# Tuning an antibody Fv against a ribosomal subunit interface protein

The target was a ribosomal subunit interface protein from Colwellia, or possibly one domain of it. Its binding site was a largely helical surface mixing hydrophobic, polar and charged side chains.

Target sequence: MMVTTTFRHKTQDYQLKSYVNKIVENLTFYTDLINCIQVTFETDSCRKGNAKYGCHISIHLLGKKNIDIKVISNYARDAFDLAFNQLSNRLKNSVRHKKIADHS

Starting Fv: VH: EVKLQESGAELVKPGASVKLSCKASGYDVTNFLMDWVKQRPGQGLEWIGNILPEDSETNYNEKFKNKATLTVDTSSSTAYMQLSSLTSDDSAVYYCARSLFFFAVTGSRLIDFWGQGTSVTVSS VL: DIVMTQSQKFMSTSVGDRVSITCKASQNIKDALSWYQQKPGKSPKPLIYWASYRATGVPDRFTGSRSGTDFTLTISNVQSEDLADYFCEQFYSLPATFGAGTKLELK

This is the structural model for those sequences.
Amino acid sequence: MMVTTTFRHKTQDYQLKSYVNKIVENLTFYTDLINCIQVTFETDSCRKGNAKYGCHISIHLLGKKNIDIKVISNYARDAFDLAFNQLSNRLKNSVRHKKIADHS
Amino acid sequence: EVKLQESGAELVKPGASVKLSCKASGYDVTNFLMDWVKQRPGQGLEWIGNILPEDSETNYNEKFKNKATLTVDTSSSTAYMQLSSLTSDDSAVYYCARSLFFFAVTGSRLIDFWGQGTSVTVSS
Amino acid sequence: DIVMTQSQKFMSTSVGDRVSITCKASQNIKDALSWYQQKPGKSPKPLIYWASYRATGVPDRFTGSRSGTDFTLTISNVQSEDLADYFCEQFYSLPATFGAGTKLELK
Repeated sequence: MMVTTTFRHKTQDYQLKSYVNKIVENLTFYTDLINCIQVTFETDSCRKGNAKYGCHISIHLLGKKNIDIKVISNYARDAFDLAFNQLSNRLKNSVRHKKIADHS
Repeated sequence: EVKLQESGAELVKPGASVKLSCKASGYDVTNFLMDWVKQRPGQGLEWIGNILPEDSETNYNEKFKNKATLTVDTSSSTAYMQLSSLTSDDSAVYYCARSLFFFAVTGSRLIDFWGQGTSVTVSS
Repeated sequence: DIVMTQSQKFMSTSVGDRVSITCKASQNIKDALSWYQQKPGKSPKPLIYWASYRATGVPDRFTGSRSGTDFTLTISNVQSEDLADYFCEQFYSLPATFGAGTKLELK
């Protein structure tokens, strides 16, 4: 499983990158299903006085279509947390079906 | 923005049942676990269980498996907990709470919003 | 069940002080520990998760650390609004379990 974190059009946030890497470590329970994960952060430049943050998680699954999740929030880590929560729920369903059929 | 509005205080008799509600707003409830937590003065916090509204899958603390029943109505964005066969030990404040869940059930979650709590008093 | 032990039930402090609140796990839980703050008559609020990461909006004076199964919440430059109950929670395995709490009071 390969993980990349990108900060689009802005200075890297090393604390946020470290946080993302720490949280993504929890996907090791599902590593058989995941080819790679791409996490992209961006700032919504259209909003004055209240910068909003976008987080896009793109996950490439073995034998399945890719999953793309994008969330916007007032804080970049919140955007990531919400996006990762949606990803986890989709992965839970994929793993549960496989475990019943193959690995129970 | 995110809000969990719990039902009002309950005064009930021993042996009765009570059904507590937790109405969620400001987010799509289907994608987040709803946790329930019991708090008694001097005895701290106890995790009761959780439910995922998407598929109504539940996880219970074994201590509460025969005491609490968790349900959810996604059309009204409302989670419910029924407490049965009430005793004085069930007198507590009960919280609903939203959790960020990274791996379904175990290993990684964070409670990021709590309801205001519902006080249940069982009078003998 | 994993037992979370907060051995200090009460702690007295003064504004501007540095305090450390401890929590010990009965087994290895890696970094799967959260800290919550609860003010009188209020519901809990998250402070720290994954042992050391501040929740959104939590001031820099709150820090979390881990040494093996020993976890510490440190409050530097204590403010009057920091007077509350503090408790830890493990989420490494079910059932999730909480420490009994530590009440921070003014001298």

Binder residues are marked HC (heavy chain) or LC (light chain), and unmarked residues belong to the target. Numbering is sequential along each chain. All structures and binding outcomes were computed, and none was measured.

## Step 1: HC S99→A

HC S99, in CDR-H3, only grazed N85. Once it became alanine, the binder was predicted to bind the target more readily, and this variant became the current lead.

The alanine made no steady target contact. LC Y53 gained contact with S18, while LC Y49 lost Y19 and its hydrogen bond to D81. These contacts did not explain the gain.

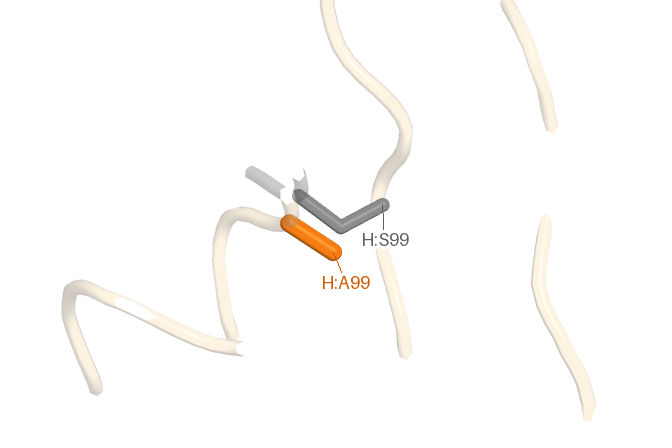
HC S99→A, with the old side chain gray and the new one orange; target residues, blue in close-ups, are too distant to appear here. Here and below, any dashes link polar atoms that lie close in one sampled model; some don't hold up in repeat predictions, and the text doesn't count them.

## Step 2: HC F101→L, HC F103→L, HC T106→V

In CDR-H3, HC F101 lay against S88 and K92, its backbone hydrogen-bonding to N85 and S88. HC F103 touched N26 and L27, and HC T106 had no steady partner. For this variant, the predicted strength of binding grew, and all three substitutions were kept.

HC L101 retained the backbone bonds and touched S88 and N89. HC L103 settled against Y30, S88, L91 and K92, adding a backbone bond to S88, while HC V106 stayed free. Leucine may have fitted between the helices better than a rigid ring, though no substitution was isolated.

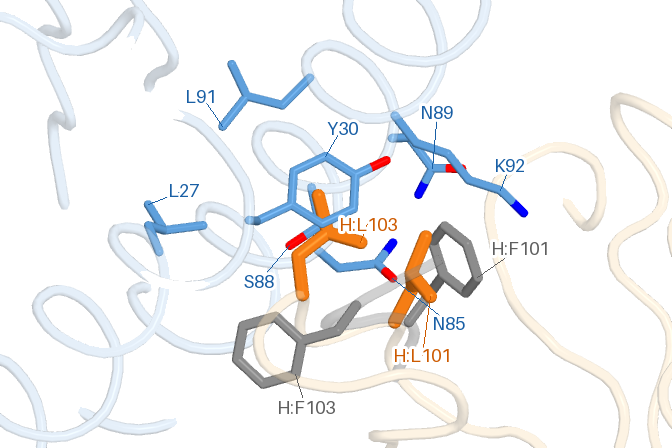
HC F101→L and HC F103→L near Y30, S88, N89 and L91.

## Step 3: HC L103→F, HC A104→Y

HC L103 contacted Y30, S88, L91 and K92, and its neighbor HC A104 touched N26. In predicted binding, this pair of substitutions made the binder inferior to the current lead.

HC F103 had no steady contact, and HC Y104 met K92 instead of N26. Adjacent rings were possibly too bulky to seat the loop.

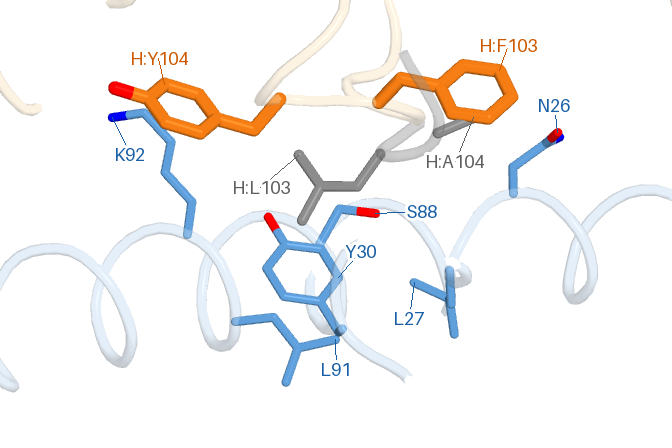
HC L103→F and HC A104→Y near N26, Y30 and K92.

## Step 4: HC F102→Y

HC F102, in CDR-H3, rested against I23, D81 and F84. According to the predictions, tyrosine appeared to compromise binding, and it was dropped.

The ring kept I23 and F84 but lost D81, and HC L103 lost its backbone bond to S88. Accommodating a hydroxyl in this mostly hydrophobic spot may have nudged the loop.

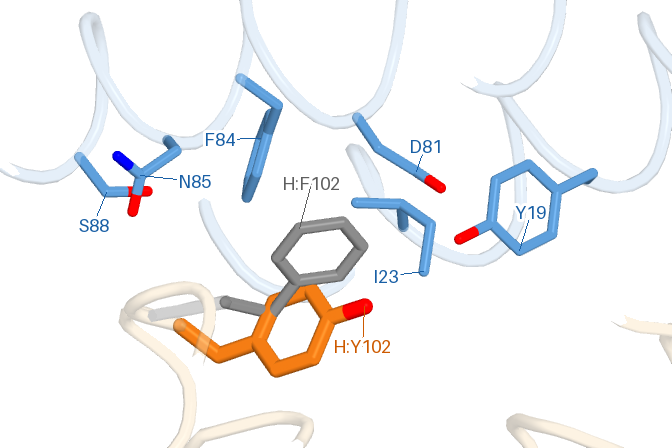
HC F102→Y near I23, D81 and F84.

## Step 5: HC F102→Y, HC L103→F, LC Y49→F

HC F102 and HC L103 spanned the surface from I23 to L91, while the framework residue LC Y49 brushed R77. Computed binding strength for this variant seemed far lower than for the current lead.

HC Y102 hydrogen-bonded to Y19 and D81, but HC F103 touched only N26 and Y30, without the S88 bond. LC F49 still brushed R77, and HC D55 lost a salt bridge to R96. The new polar contacts apparently could not offset the losses.

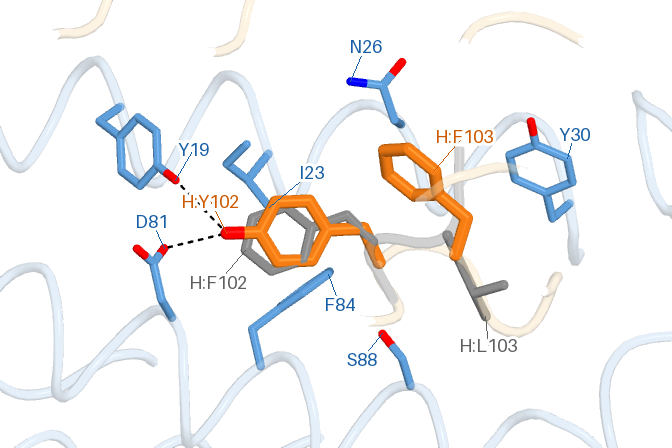
HC F102→Y and HC L103→F near Y19, Y30, D81 and S88.

## Step 6: HC E54→V, HC L110→V

HC E54, in CDR-H2, hydrogen-bonded to N93, and HC L110, in CDR-H3, skimmed Y19. Given both valines, the binder was expected to bind better, and it became the current lead.

Neither valine steadily touched the target. However, HC L52 gained contact with N89 and LC Y49 hydrogen-bonded to R77 and D81, while HC D55 lost R96 and LC Y53 lost S18. The benefit was probably indirect.

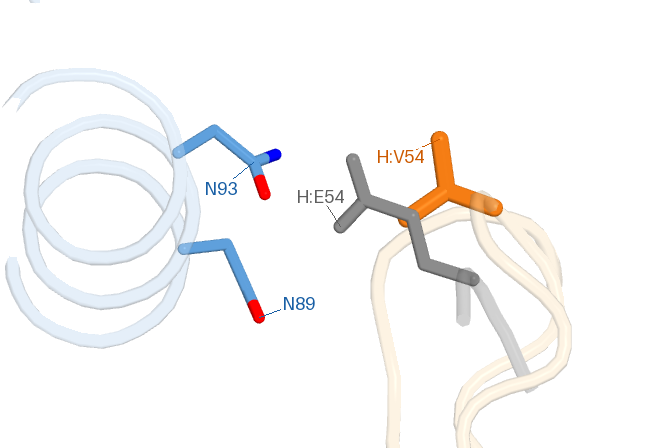
HC E54→V near N89 and N93.

## Step 7: HC E57→Y

HC E57, in CDR-H2, formed a salt bridge with K92. Carrying tyrosine there, the binder was predicted to bind far less readily.

The tyrosine merely grazed R96, and HC L52 lost N89. Although HC D55 now paired with K92, the lysine seemed to need its acidic partner at HC position 57.

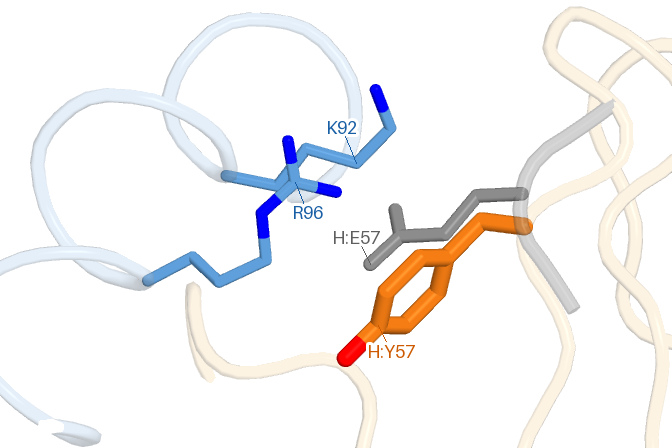
HC E57→Y near K92 and R96.

## Step 8: HC L100→Y, HC F102→H, HC A104→M

Along CDR-H3, HC L100 touched D81 and N85, HC F102 met I23, D81 and F84, and HC A104 met N26. For this variant, modelled binding strength shrank sharply.

The binder could not be placed reliably, so contacts offered no explanation. Extra bulk around a more polar central ring was one possible cause.

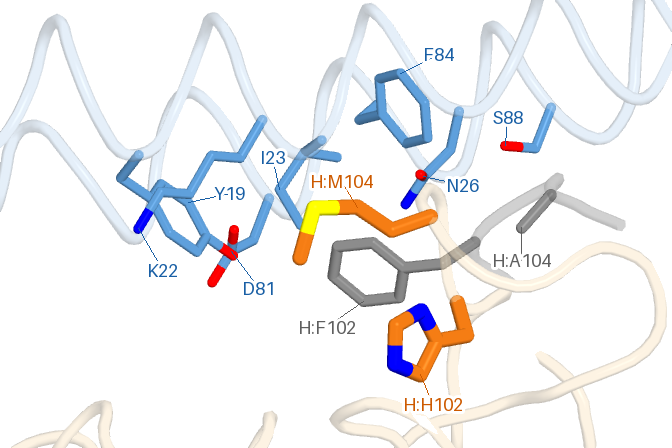
HC F102→H and HC A104→M, laid onto the earlier design's pose, near I23, N26 and F84.

## Step 9: HC F32→L, HC R98→Y, LC Y49→R

HC F32, in CDR-H1, lay against L82 and N85, and HC R98, in CDR-H3, brushed L82. LC Y49 touched Y19 and hydrogen-bonded to R77 and D81. In computed binding, these substitutions left the binder far inferior to the current lead.

No dependable arrangement of the complex emerged, and no single substitution could be blamed.

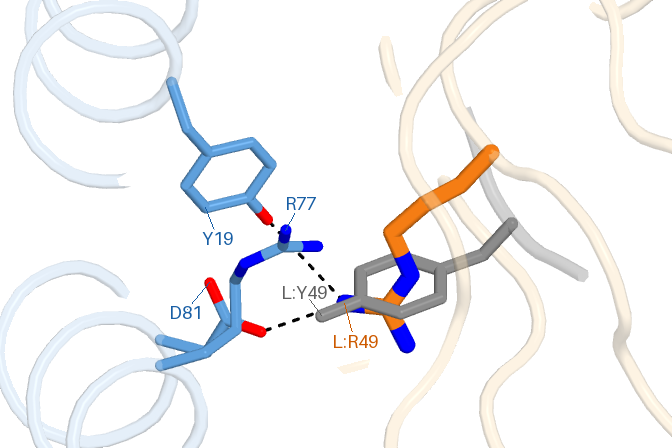
LC Y49→R near Y19, R77 and D81.

## Step 10: HC L52→D, HC L103→F

HC L52, in CDR-H2, touched N89, while HC L103 nestled among L27, Y30, S88 and L91. In the predictions, the pair of substitutions appeared to compromise binding severely.

HC D52 formed a salt bridge with K92, but HC F103 lacked L27, L91 and the backbone bond to S88. That bond had vanished each time phenylalanine returned, suggesting a poor fit, although other substitutions always accompanied it.

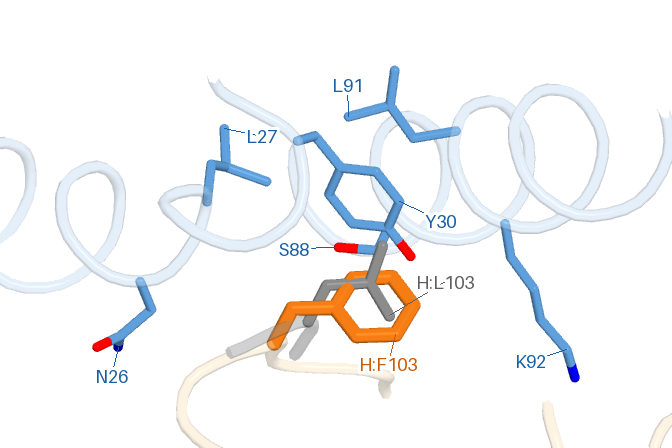
HC L103→F near L27, Y30, S88 and L91.

## Step 11: HC F102→P, LC Y49→I

HC F102 sat against I23, D81 and F84, and LC Y49 engaged Y19, R77 and D81. Predicted binding strength for this variant was far below that of the current lead.

HC P102 made no steady contact, LC I49 kept only Y19, and backbone bonds from HC N31 to N89 and HC L101 to S88 disappeared. Proline may have distorted the loop, while isoleucine lacked a hydrogen-bonding hydroxyl.

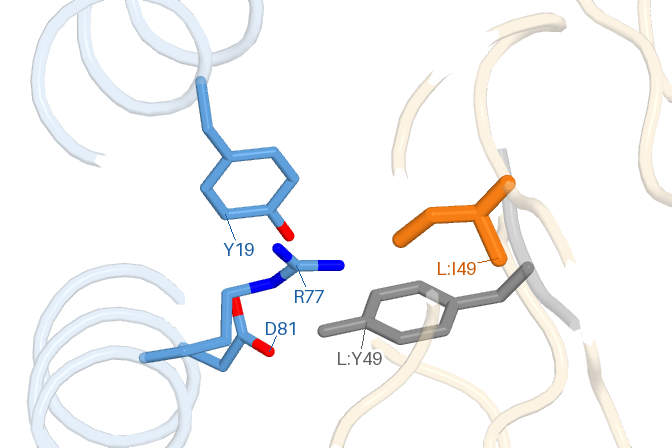
LC Y49→I near Y19, R77 and D81.

## Step 12: HC L100→F, HC F102→L, LC R54→L

HC L100 touched D81 and N85, and HC F102 touched I23, D81 and F84. The backbone of LC R54, in CDR-L2, hydrogen-bonded to R77. Given these substitutions, the binder was expected to bind far worse.

HC F100 and LC L54 preserved their predecessors' contacts, but HC L102 scarcely reached F84, and HC L103 lost its S88 bond. Leucine possibly underfilled the space left by the ring.

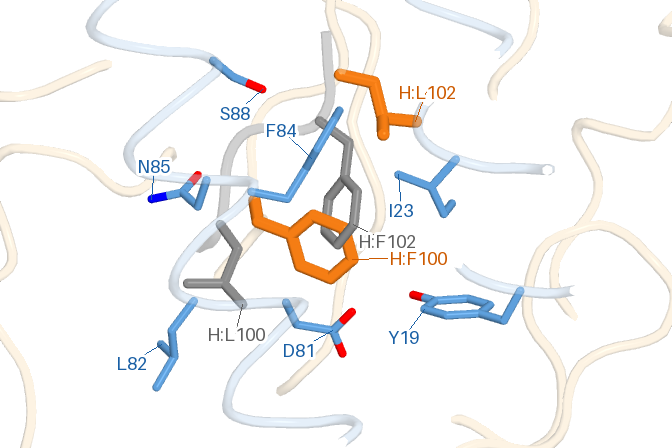
HC L100→F and HC F102→L near I23, D81, F84 and N85.

## Step 13: HC F102→V, HC L103→I, LC K30→R

HC F102 and HC L103 covered I23, L27, Y30, F84 and L91. LC K30, in CDR-L1, hydrogen-bonded to the backbone of the target's H103. So altered, the binder was predicted to bind much less readily.

The binder shifted on the target. HC V102 kept only F84 and HC I103 only Y30, while LC R30 reached N26 and F29. The β-branched side chains may have fitted this hydrophobic surface poorly.

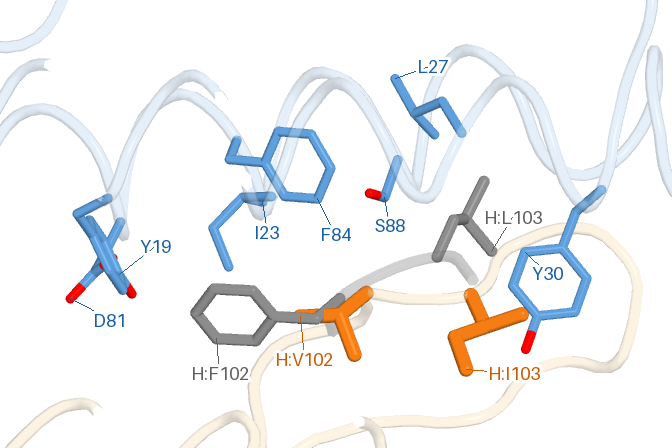
HC F102→V and HC L103→I near I23, Y30 and F84.

## Step 14: LC R54→Y

LC R54 held R77 through a backbone hydrogen bond. For the tyrosine variant, predicted binding strength shrank.

That bond survived. Elsewhere, contacts with L27, F29 and N89 were lost as others formed with S18, K22 and H97, leaving the cause unclear.

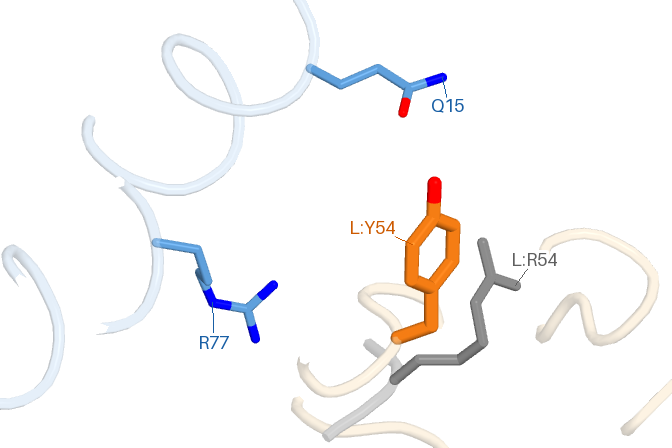
LC R54→Y near Q15 and R77.

## Step 15: LC W50→F, LC T56→S

In CDR-L2, LC W50 touched I23, while LC T56 touched Y75 and hydrogen-bonded to D78. In predicted binding, these substitutions put the binder on par with the current lead, and they were not kept.

Those contacts all persisted, suggesting that a smaller ring and a serine hydroxyl sufficed.

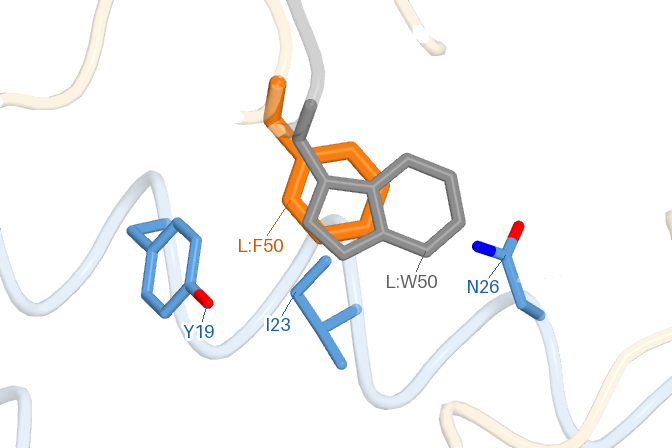
LC W50→F near Y19, I23 and N26.

## Step 16: HC N31→D, LC K30→G

HC N31, in CDR-H1, made backbone hydrogen bonds to N85 and N89, and LC K30 reached the target's H103. Computationally, the substitutions appeared neutral, so the current lead stood.

HC D31 kept the backbone bonds. LC G30 lost the target contact, which therefore seemed dispensable.

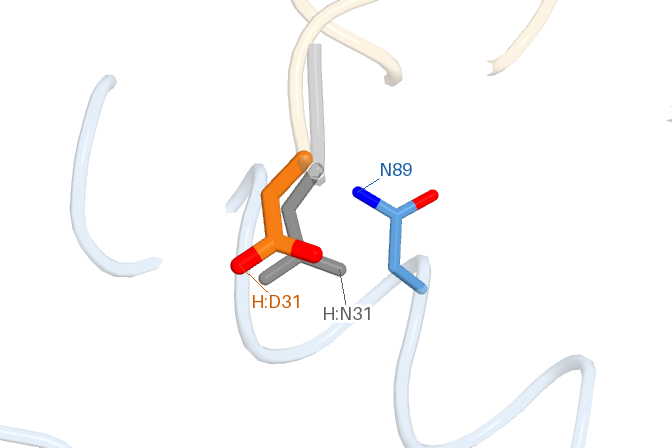
HC N31→D near N89.

## Step 17: HC L52→N

HC L52 leaned against N89. Modelled binding strength for the asparagine variant seemed level with the current lead, which was retained.

HC N52 hydrogen-bonded to N89, and HC V54 also came into contact with it, perhaps replacing what leucine had supplied.

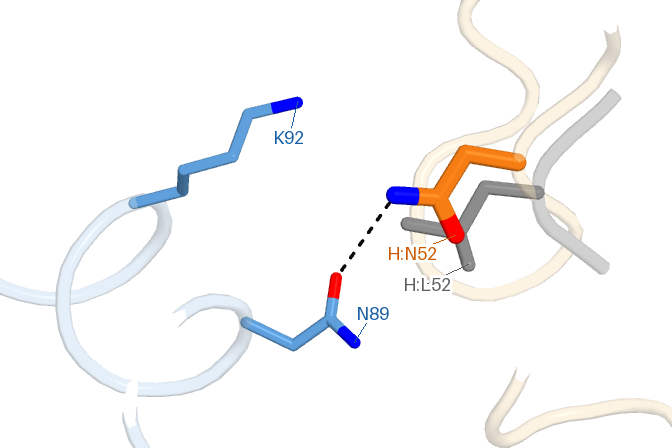
HC L52→N near N89 and K92.

## The resulting design

The best design came from step 6 and carried HC E54→V, HC S99→A, HC F101→L, HC F103→L, HC T106→V and HC L110→V. It was predicted to bind far better than the starting Fv, with a confidently modelled interface.

Final Fv: VH: EVKLQESGAELVKPGASVKLSCKASGYDVTNFLMDWVKQRPGQGLEWIGNILPVDSETNYNEKFKNKATLTVDTSSSTAYMQLSSLTSDDSAVYYCARALLFLAVVGSRVIDFWGQGTSVTVSS VL: DIVMTQSQKFMSTSVGDRVSITCKASQNIKDALSWYQQKPGKSPKPLIYWASYRATGVPDRFTGSRSGTDFTLTISNVQSEDLADYFCEQFYSLPATFGAGTKLELK

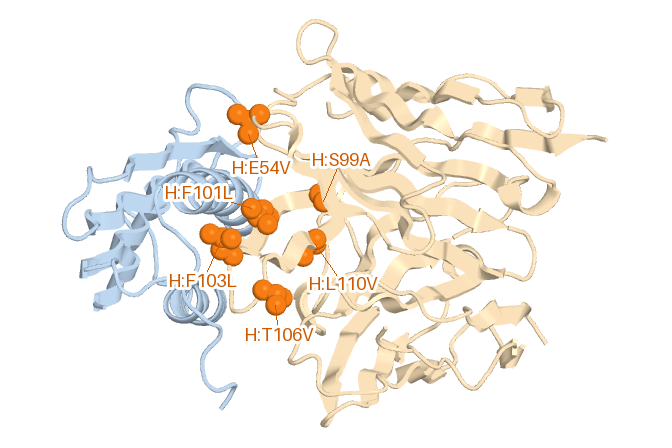
The final complex, with the target pale blue, the binder pale orange and side chains that differ from the start as orange spheres.

## What the predictions favored

The predictions favored a hydrophobic CDR-H3 lying along the helices, with backbone hydrogen bonds to N85 and S88. Phenylalanine at HC 102 covered I23 and F84, flanked by leucines at HC 100, HC 101 and HC 103, the last reaching L27, Y30 and L91. Around this core, they favored glutamate at HC 57 for K92. The best design also kept HC F32 against L82 and LC Y49 against Y19, R77 and D81, though neither was tested alone.

The periphery was more tolerant, accepting aspartate at HC 31, asparagine at HC 52, glycine at LC 30, phenylalanine at LC 50 and serine at LC 56.

The clearest substitutions to avoid were tyrosines at HC 57, HC 102 and LC 54, each of which lowered predicted binding by itself. Every combination that replaced HC F102 or HC L103, or enlarged HC L100 or HC A104, also fared worse, even when it added a hydrogen bond or salt bridge.